# Designing a minibinder against a Streptomyces protein

The target is a putative restriction endonuclease domain-containing protein from Streptomyces. Its site spans helices, a strand and loops, with aromatic and aliphatic side chains among charged ones.

Target sequence: MPPQRDTHWEITFDILEQLRTTYERRQLKTDVRIDLPGHLNGFASDVVALSPDAIKGEDGRWRYQDIEFVAEVISKATAANDYGVKKAVYATAGVPVYLIVDPYTGTWHLHTLPKEDEYRSVLSLDFGTPVDLTSTVVGLTLATDAFPRD

Starting minibinder, 91 residues: MKLLKLLKKELAEGKKEFAKNIDPDEASSLQSQFSFDIYLAIDEADDEKEFEEIEKLLKEARKLFKEYGGDHGVEHIDFLEKKFEKRKKKQ

A model of the two together, with the target as the first chain:
Amino acid sequence: MPPQRDTHWEITFDILEQLRTTYERRQLKTDVRIDLPGHLNGFASDVVALSPDAIKGEDGRWRYQDIEFVAEVISKATAANDYGVKKAVYATAGVPVYLIVDPYTGTWHLHTLPKEDEYRSVLSLDFGTPVDLTSTVVGLTLATDAFPRD
Amino acid sequence: MKLLKLLKKELAEGKKEFAKNIDPDEASSLQSQFSFDIYLAIDEADDEKEFEEIEKLLKEARKLFKEYGGDHGVEHIDFLEKKFEKRKKKQ
């Protein structure tokens, strides 16, 4: 089944808008490809927050070393990747904060403390509970009470 | 108002970049930036003049995204148009 596109973009843009409180508009990206370590040629990440010092490489792509935060909003076509292969790739890239937002279960999963190809910490809670990122490089709390469910 | 002026300028510059036959990843990056900027402008809009400007901006963005391509560009514009219609109804 095709994913619920309105739910997907509603959550994606909601997160981007909230990140604007600490990130400049040009540090925030959606649906962009980033070269990541391994044999992957980059995949399109739903939400990316870049450091203020981020630079594009010669190929016009953003560098994984500059990523401060990634969020992926689950669709049925990509769920296994977001919970599995993408998580391992983001951890290998050293992405300090990886958030999975799952509108089908109404839950979010916050991964932190990357080491090699894994995150050493995960916190999983229901929509309605804010995502506390105040101790991370992101430095804010994301509200989830307005996230639609599928 | 300031965001709308900035968006018009960015769209004009983006047209020039697309016309240079930029690679697909650069096109996707530019399309994504336009989509987020339009989203913010829709959320901030407060009067009929701003709504008229956003409607024109959405039509221009749709043509650009269709002509030059980019991942999910049509999906972004479809979503933004629905968001815009909902925003207009609250007016």

All structures and outcomes here come from computed predictions, not from measurements.

## Design 1

Problem: Binder Ser35 grazes target Phe13, Leu40 rests on target Arg25, and Phe79 covers target Trp9, Glu10 and Phe13. How does a variant with Ser35 to Tyr, Leu40 to Glu and Phe79 to Leu compare with the start?

Solution: It is predicted to fall far short. The complex cannot be modelled reliably, so no contacts reveal which substitution is responsible.

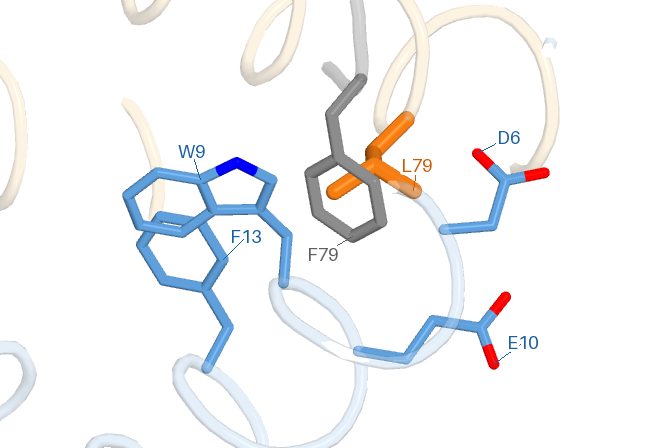
Binder Phe79 to Leu near target Trp9 and Phe13, with the old side chain gray, the new one orange and target residues blue. Dashes in these pictures mark polar contacts in a single prediction; the text follows the consensus of the predictions, so the two can differ.

## Design 2

Problem: Binder Asp43 sits near the like-charged target Glu17, and His76 touches target Trp9 and Asp31. What would you expect from Asp43 to Ser with His76 to Met?

Solution: Expect stronger binding, probably; this becomes the running best. Ser43 hydrogen-bonds to target Glu17, and Met76 stays against target Trp9. Relief of charge repulsion is a plausible reason, though neither substitution is tested alone.

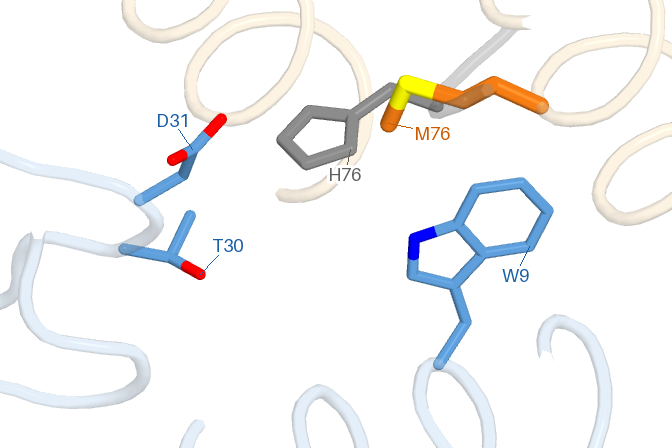
Binder His76 to Met near target Trp9, Thr30 and Asp31.

## Design 3

Problem: In the binder's second helix, Tyr39 lies against target Phe13 and Glu17, and Ser43 hydrogen-bonds to that glutamate. How does predicted affinity change with Tyr39 to Glu and Ser43 to Arg?

Solution: Predicted affinity falls sharply. Arg43 forms a salt bridge with target Glu17, while Glu39 keeps only target Phe13. Trading an aromatic ring for a carboxylate beside an acidic surface may cost more than the bridge returns.

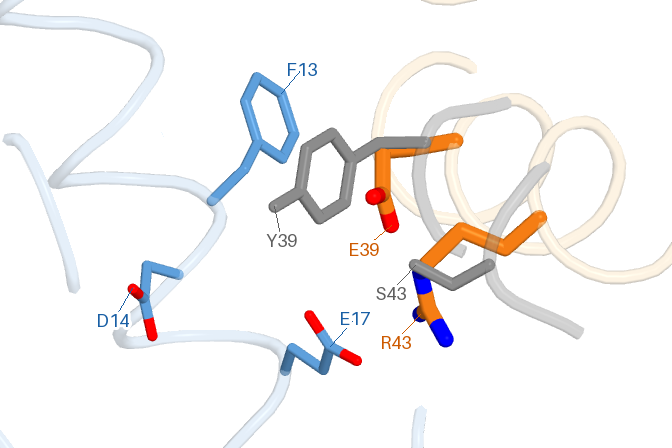
Binder Tyr39 to Glu and Ser43 to Arg near target Phe13, Asp14 and Glu17.

## Design 4

Problem: Glu10, in the binder's first helix, forms a salt bridge with target Arg25. Would Glu10 to Phe disrupt binding?

Solution: No, predicted binding looks undisturbed, and the running best stays. Phe10 finds no lasting partner, which suggests that this bridge contributes little.

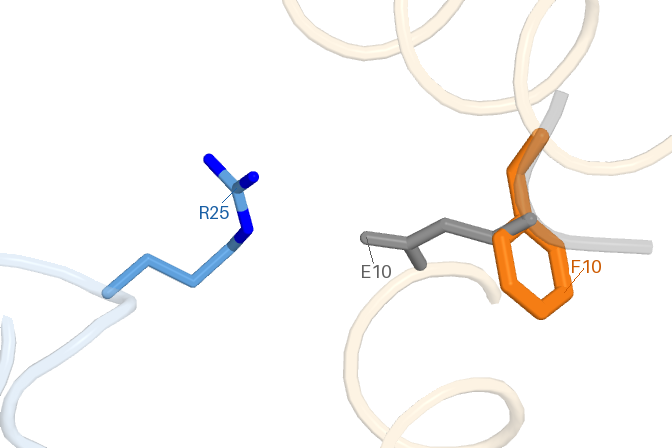
Binder Glu10 to Phe near target Arg25.

## Design 5

Problem: One turn away, binder Leu6 leans on target Arg25. Is Leu6 to Glu a neutral change?

Solution: No, it is predicted to be beneficial and is carried forward. Glu6 forms a salt bridge with target Arg25. From this position, an opposite charge apparently suits the arginine better than nonpolar contact does.

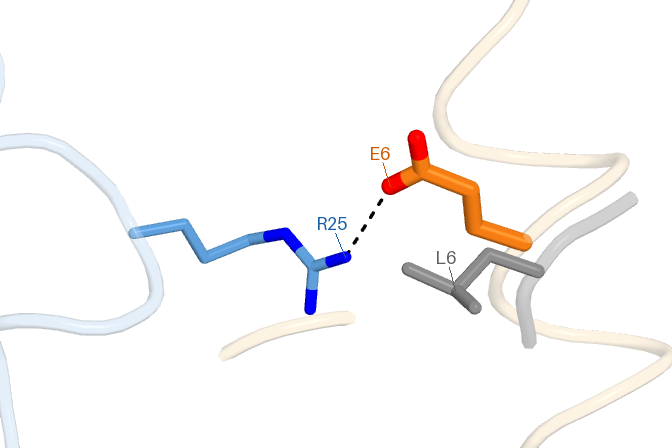
Binder Leu6 to Glu near target Arg25.

## Design 6

Problem: Binder Asp37 and Lys82 form salt bridges with target Arg25 and Asp6 respectively, while Leu40 nestles among target Glu17, Arg20 and Arg25. Is combining Asp37 to Asn, Leu40 to Ile and Lys82 to Tyr an upgrade?

Solution: No, it is a large predicted downgrade. Asn37 hydrogen-bonds to target Arg25 without pairing charges, Ile40 no longer reaches that arginine, and Tyr82 has no stable contact. Isoleucine, branched nearer the backbone, may fit poorly, but its effect cannot be separated from the lost bridges.

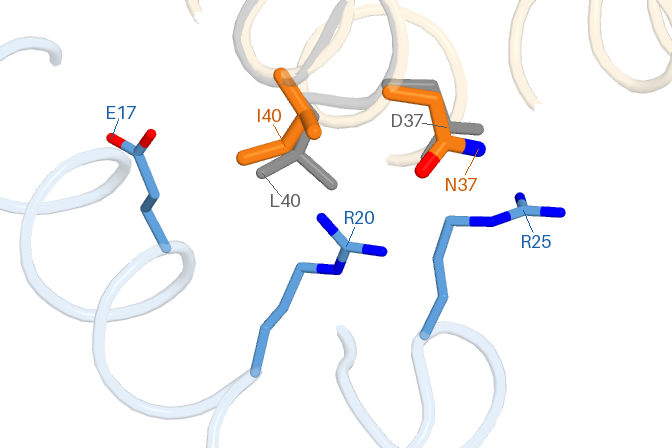
Binder Leu40 to Ile and Asp37 to Asn near target Glu17, Arg20 and Arg25.

## Design 7

Problem: Binder Asp25 forms a salt bridge with Arg33 in a target loop. How does the Asp25 to Ala variant compare with the running best?

Solution: It matches it closely in predicted affinity and is not kept. Ala25 still touches target Arg33, so the charge pair seems dispensable.

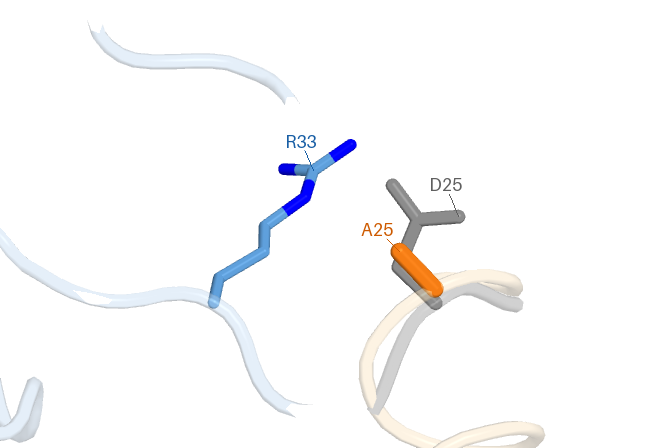
Binder Asp25 to Ala near target Arg33.

## Design 8

Problem: Phe79, in the binder's fourth helix, spans target Asp6, Trp9, Glu10 and Phe13. What would you expect from Phe79 to Leu alone?

Solution: Expect weaker binding, likely. Leu79 retains only the aromatic partners, and binder Lys83 loses its salt bridge with target Glu10. A broad ring probably covers this helix face better than the smaller leucine.

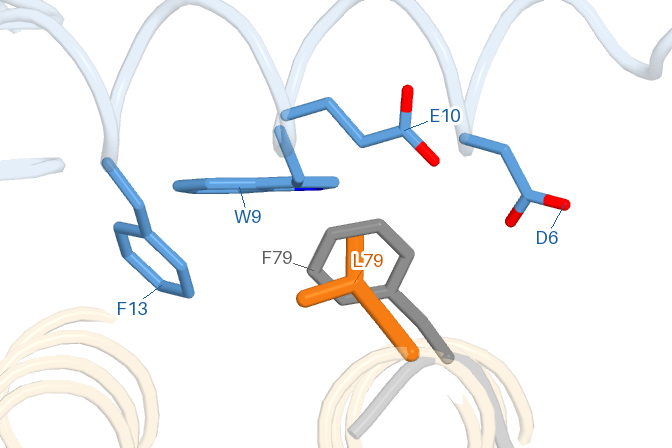
Binder Phe79 to Leu near target Asp6, Trp9, Glu10 and Phe13.

## Design 9

Problem: Binder Asp23 lies in a loop without a steady partner, Ser28 hydrogen-bonds to target Asp31, and Tyr39 meets target Phe13 and Glu17. How does predicted affinity respond to Asp23 to Pro, Ser28 to Asn and Tyr39 to Trp?

Solution: Predicted affinity rises, and all three join the running best. Trp39 stretches across target Glu10, Phe13 and Glu17, hydrogen-bonding to the last. Asn28 only brushes target Asp31, and Pro23 remains unengaged. The larger ring is a likely contributor, though proline might also help by stiffening the loop.

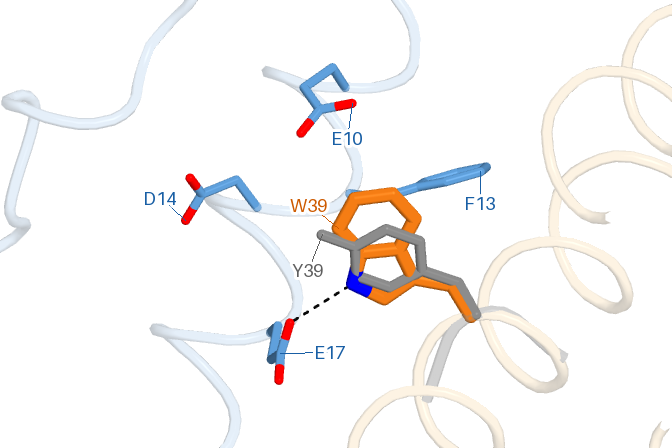
Binder Tyr39 to Trp near target Glu10, Phe13 and Glu17.

## Design 10

Problem: Binder Ser29 hydrogen-bonds to the backbone of target Asp31, while Asp37 and Lys82 pair with target Arg25 and Asp6. Would Ser29 to Gly, Asp37 to Phe and Lys82 to His disrupt binding?

Solution: No, modelled binding is about the same, and the running best stays. The hydrogen bond and both bridges disappear, but Phe37 still lies against target Arg25. New contacts, including a bridge from binder Glu10 to target Arg26, may compensate.

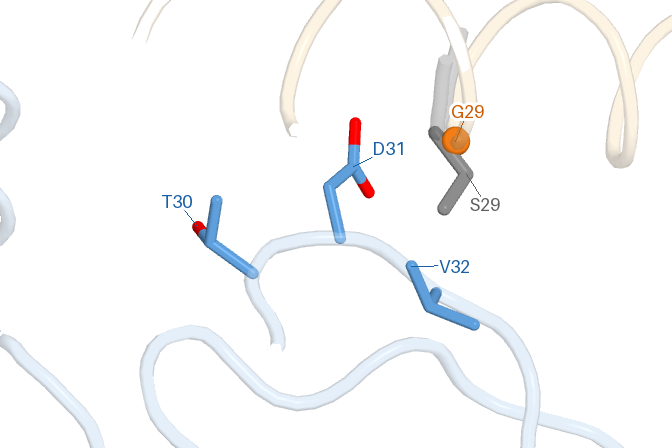
Binder Ser29 to Gly near target Thr30, Asp31 and Val32.

## Design 11

Problem: Binder Leu40 contacts target Glu17, Arg20 and Arg25, Phe79 covers the patch around target Trp9, and Lys83 pairs with target Glu10. Are Leu40 to Lys, Phe79 to Leu and Lys83 to Arg neutral together?

Solution: No, they are predicted to be strongly detrimental. Lys40 merely skims target Glu17, Leu79 and Arg83 both lose target Glu10, and binder Leu3 and Glu6 let go of target Arg25. Leu79 is already unfavorable alone, and a lysine near the target's arginines plausibly adds repulsion.

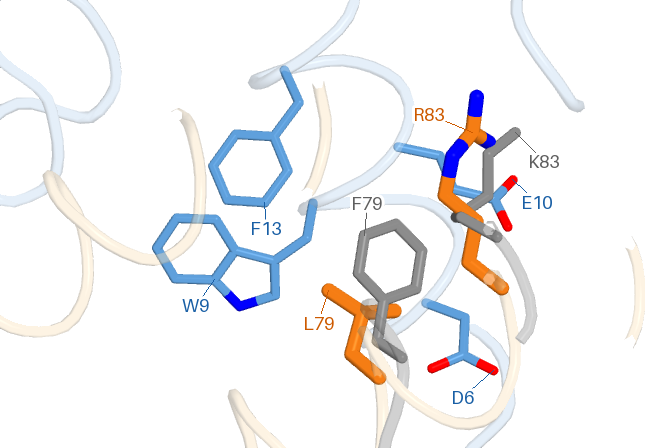
Binder Phe79 to Leu and Lys83 to Arg near target Trp9, Glu10 and Phe13.

## Design 12

Problem: Binder Asp37 pairs with target Arg25, and Leu80 scarcely reaches target Phe13. Is Asp37 to Tyr with Leu80 to Ile an upgrade?

Solution: No, the prediction is more of a sidegrade, and it is not kept. Tyr37 rests on target Arg25 and Ile80 on target Phe13. Binder Glu6 and Glu10 gain bridges to target Arg26, perhaps offsetting the lost charge pair and some lost packing nearby.

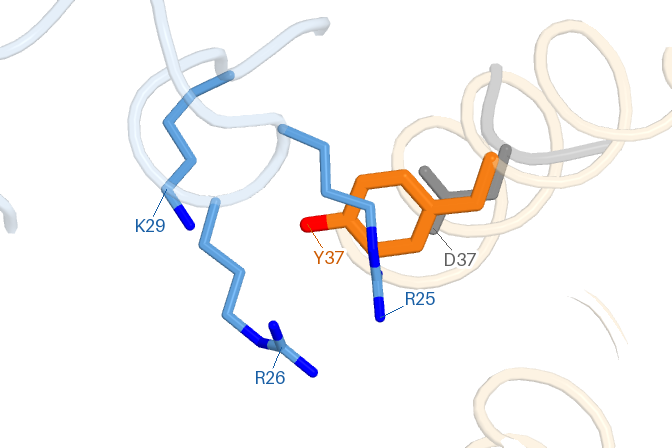
Binder Asp37 to Tyr near target Arg25, Arg26 and Lys29.

## Design 13

Problem: Ser32, in the binder's second helix, sits against target Asp31 and hydrogen-bonds to it. How does the Ser32 to Met variant compare with the running best?

Solution: It falls short in predicted affinity. Met32 touches target Phe13, Thr30 and Asp31 but loses the hydrogen bond, although binder Asn28 gains one to that aspartate. A small polar side chain seems to suit this spot better than added bulk.

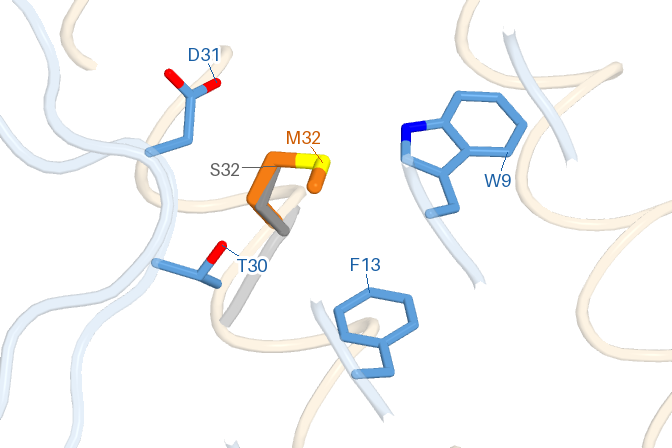
Binder Ser32 to Met near target Phe13, Thr30 and Asp31.

## Design 14

Problem: Binder Phe79 covers target Asp6, Trp9, Glu10 and Phe13, and Lys82 pairs with that aspartate. What would you expect from Phe79 to Tyr with Lys82 to Glu?

Solution: Expect weaker binding, probably. Tyr79 preserves the ring's contacts and adds a hydrogen bond to target Glu10, while Glu82 puts negative charge beside target Asp6. Repulsion is the likelier cause, though the tyrosine is not tested alone.

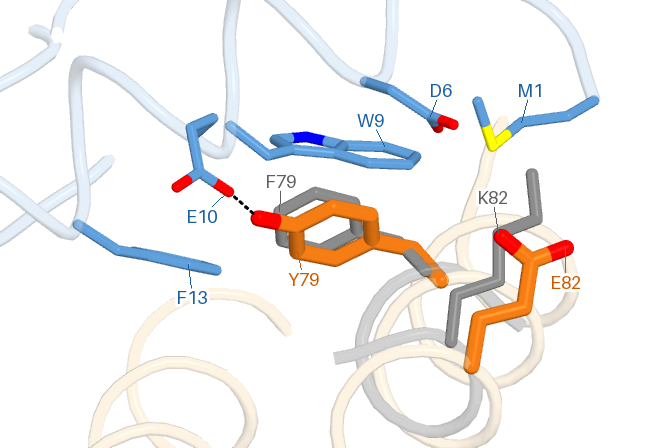
Binder Phe79 to Tyr and Lys82 to Glu near target Asp6, Trp9, Glu10 and Phe13.

## Design 15

Problem: Binder Glu10 and Glu75 pair with target Arg25 and Arg5, and Phe36 sits among target Phe13, Leu16, Glu17 and Leu28. What happens to predicted affinity with Glu10 to Ala, Phe36 to Met and Glu75 to Arg?

Solution: Predicted affinity falls. Both bridges vanish, Met36 keeps the hydrophobic partners, and binder Trp39 loses packing against target Glu10 and Glu17. Since Design 4 tolerates losing the binder's Glu10 bridge, the missing ring or the charge reversal is more suspect.

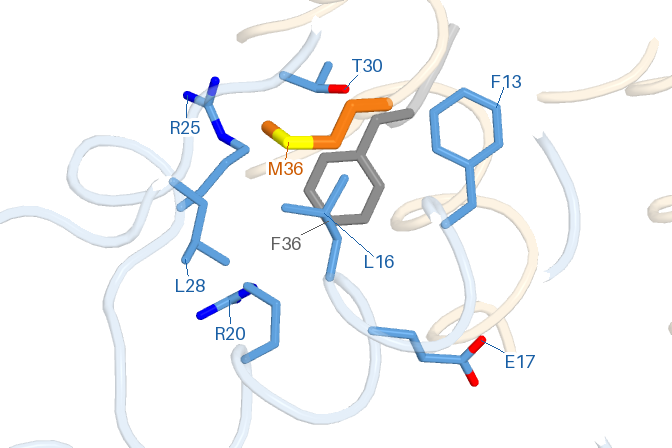
Binder Phe36 to Met near target Phe13, Leu16, Glu17 and Leu28.

## Design 16

Problem: Binder Glu10 pairs with target Arg25, and Ser32 hydrogen-bonds to target Asp31. Would Glu10 to Lys with Ser32 to Arg disrupt binding?

Solution: Yes, predicted binding weakens. Lys10 brings positive charge near target Arg25, and Arg32 touches target Thr30 and Asp31 with neither a hydrogen bond nor a salt bridge. Repulsion, the loss of the small serine, or both could be responsible.

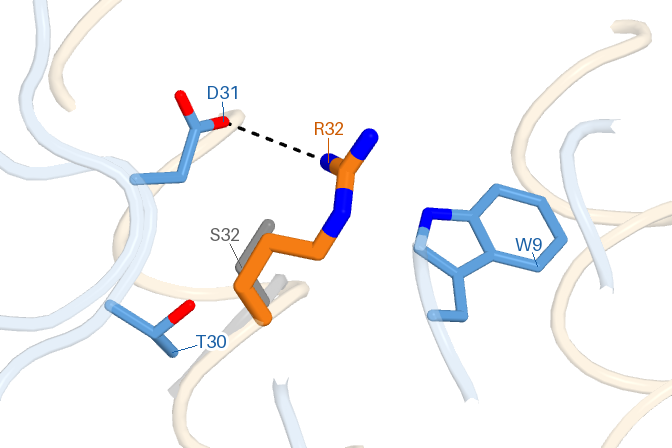
Binder Ser32 to Arg near target Trp9, Thr30 and Asp31.

## Design 17

Problem: Binder Glu10 pairs with target Arg25 in the running best. Is Glu10 to Asp a neutral change?

Solution: Yes, it is predicted to be neutral, and it is not adopted. Asp10 bridges to both target Arg25 and Arg26, again suggesting that salt bridges from this position add little.

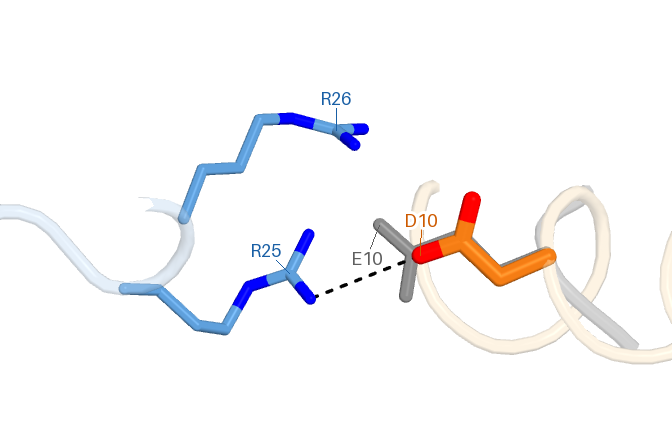
Binder Glu10 to Asp near target Arg25 and Arg26.

## What this target wants from a binder

The overall best is Design 9, which carries Leu6 to Glu, Asp23 to Pro, Ser28 to Asn, Tyr39 to Trp, Asp43 to Ser and His76 to Met. It is predicted to bind far better than the start, with a confidently modelled interface.

Final sequence: MKLLKELKKELAEGKKEFAKNIPPDEANSLQSQFSFDIWLAISEADDEKEFEEIEKLLKEARKLFKEYGGDHGVEMIDFLEKKFEKRKKKQ

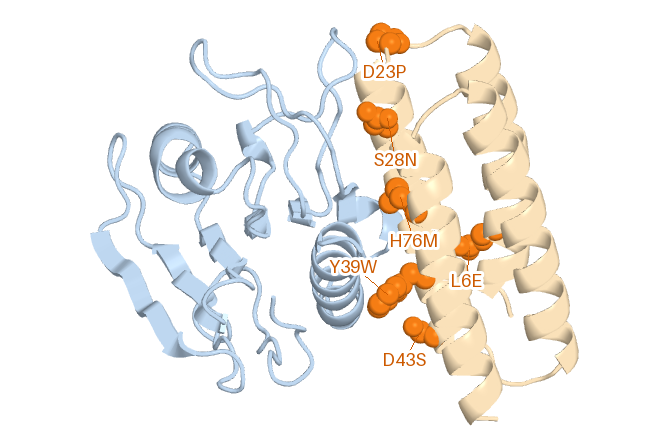
The final complex, with the target pale blue, the binder pale orange and side chains that differ from the start as orange spheres.

The predictions favor a hydrophobic center built from the binder's second and fourth helices: Phe36, Trp39, Met76 and Phe79 together cover target Trp9, Phe13, Leu16 and Leu28. Every design that removes a ring at binder position 36, 39 or 79 fares worse, though only 79 is tested alone. Leucine appears preferred at binder position 40, where every replacement belongs to a combination that fares far worse.

Around that center, the predictions favor an acid at binder position 6 facing target Arg25, and small hydrogen-bonding side chains at 32 and 43 facing target Asp31 and Glu17. Binder positions 10, 25 and 37 can give up their salt bridges in some designs at no evident cost. The predictions argue against bulk at binder position 32 and, on evidence from combined substitutions, against acids beside target Asp6 or Glu17 and bases beside target Arg25.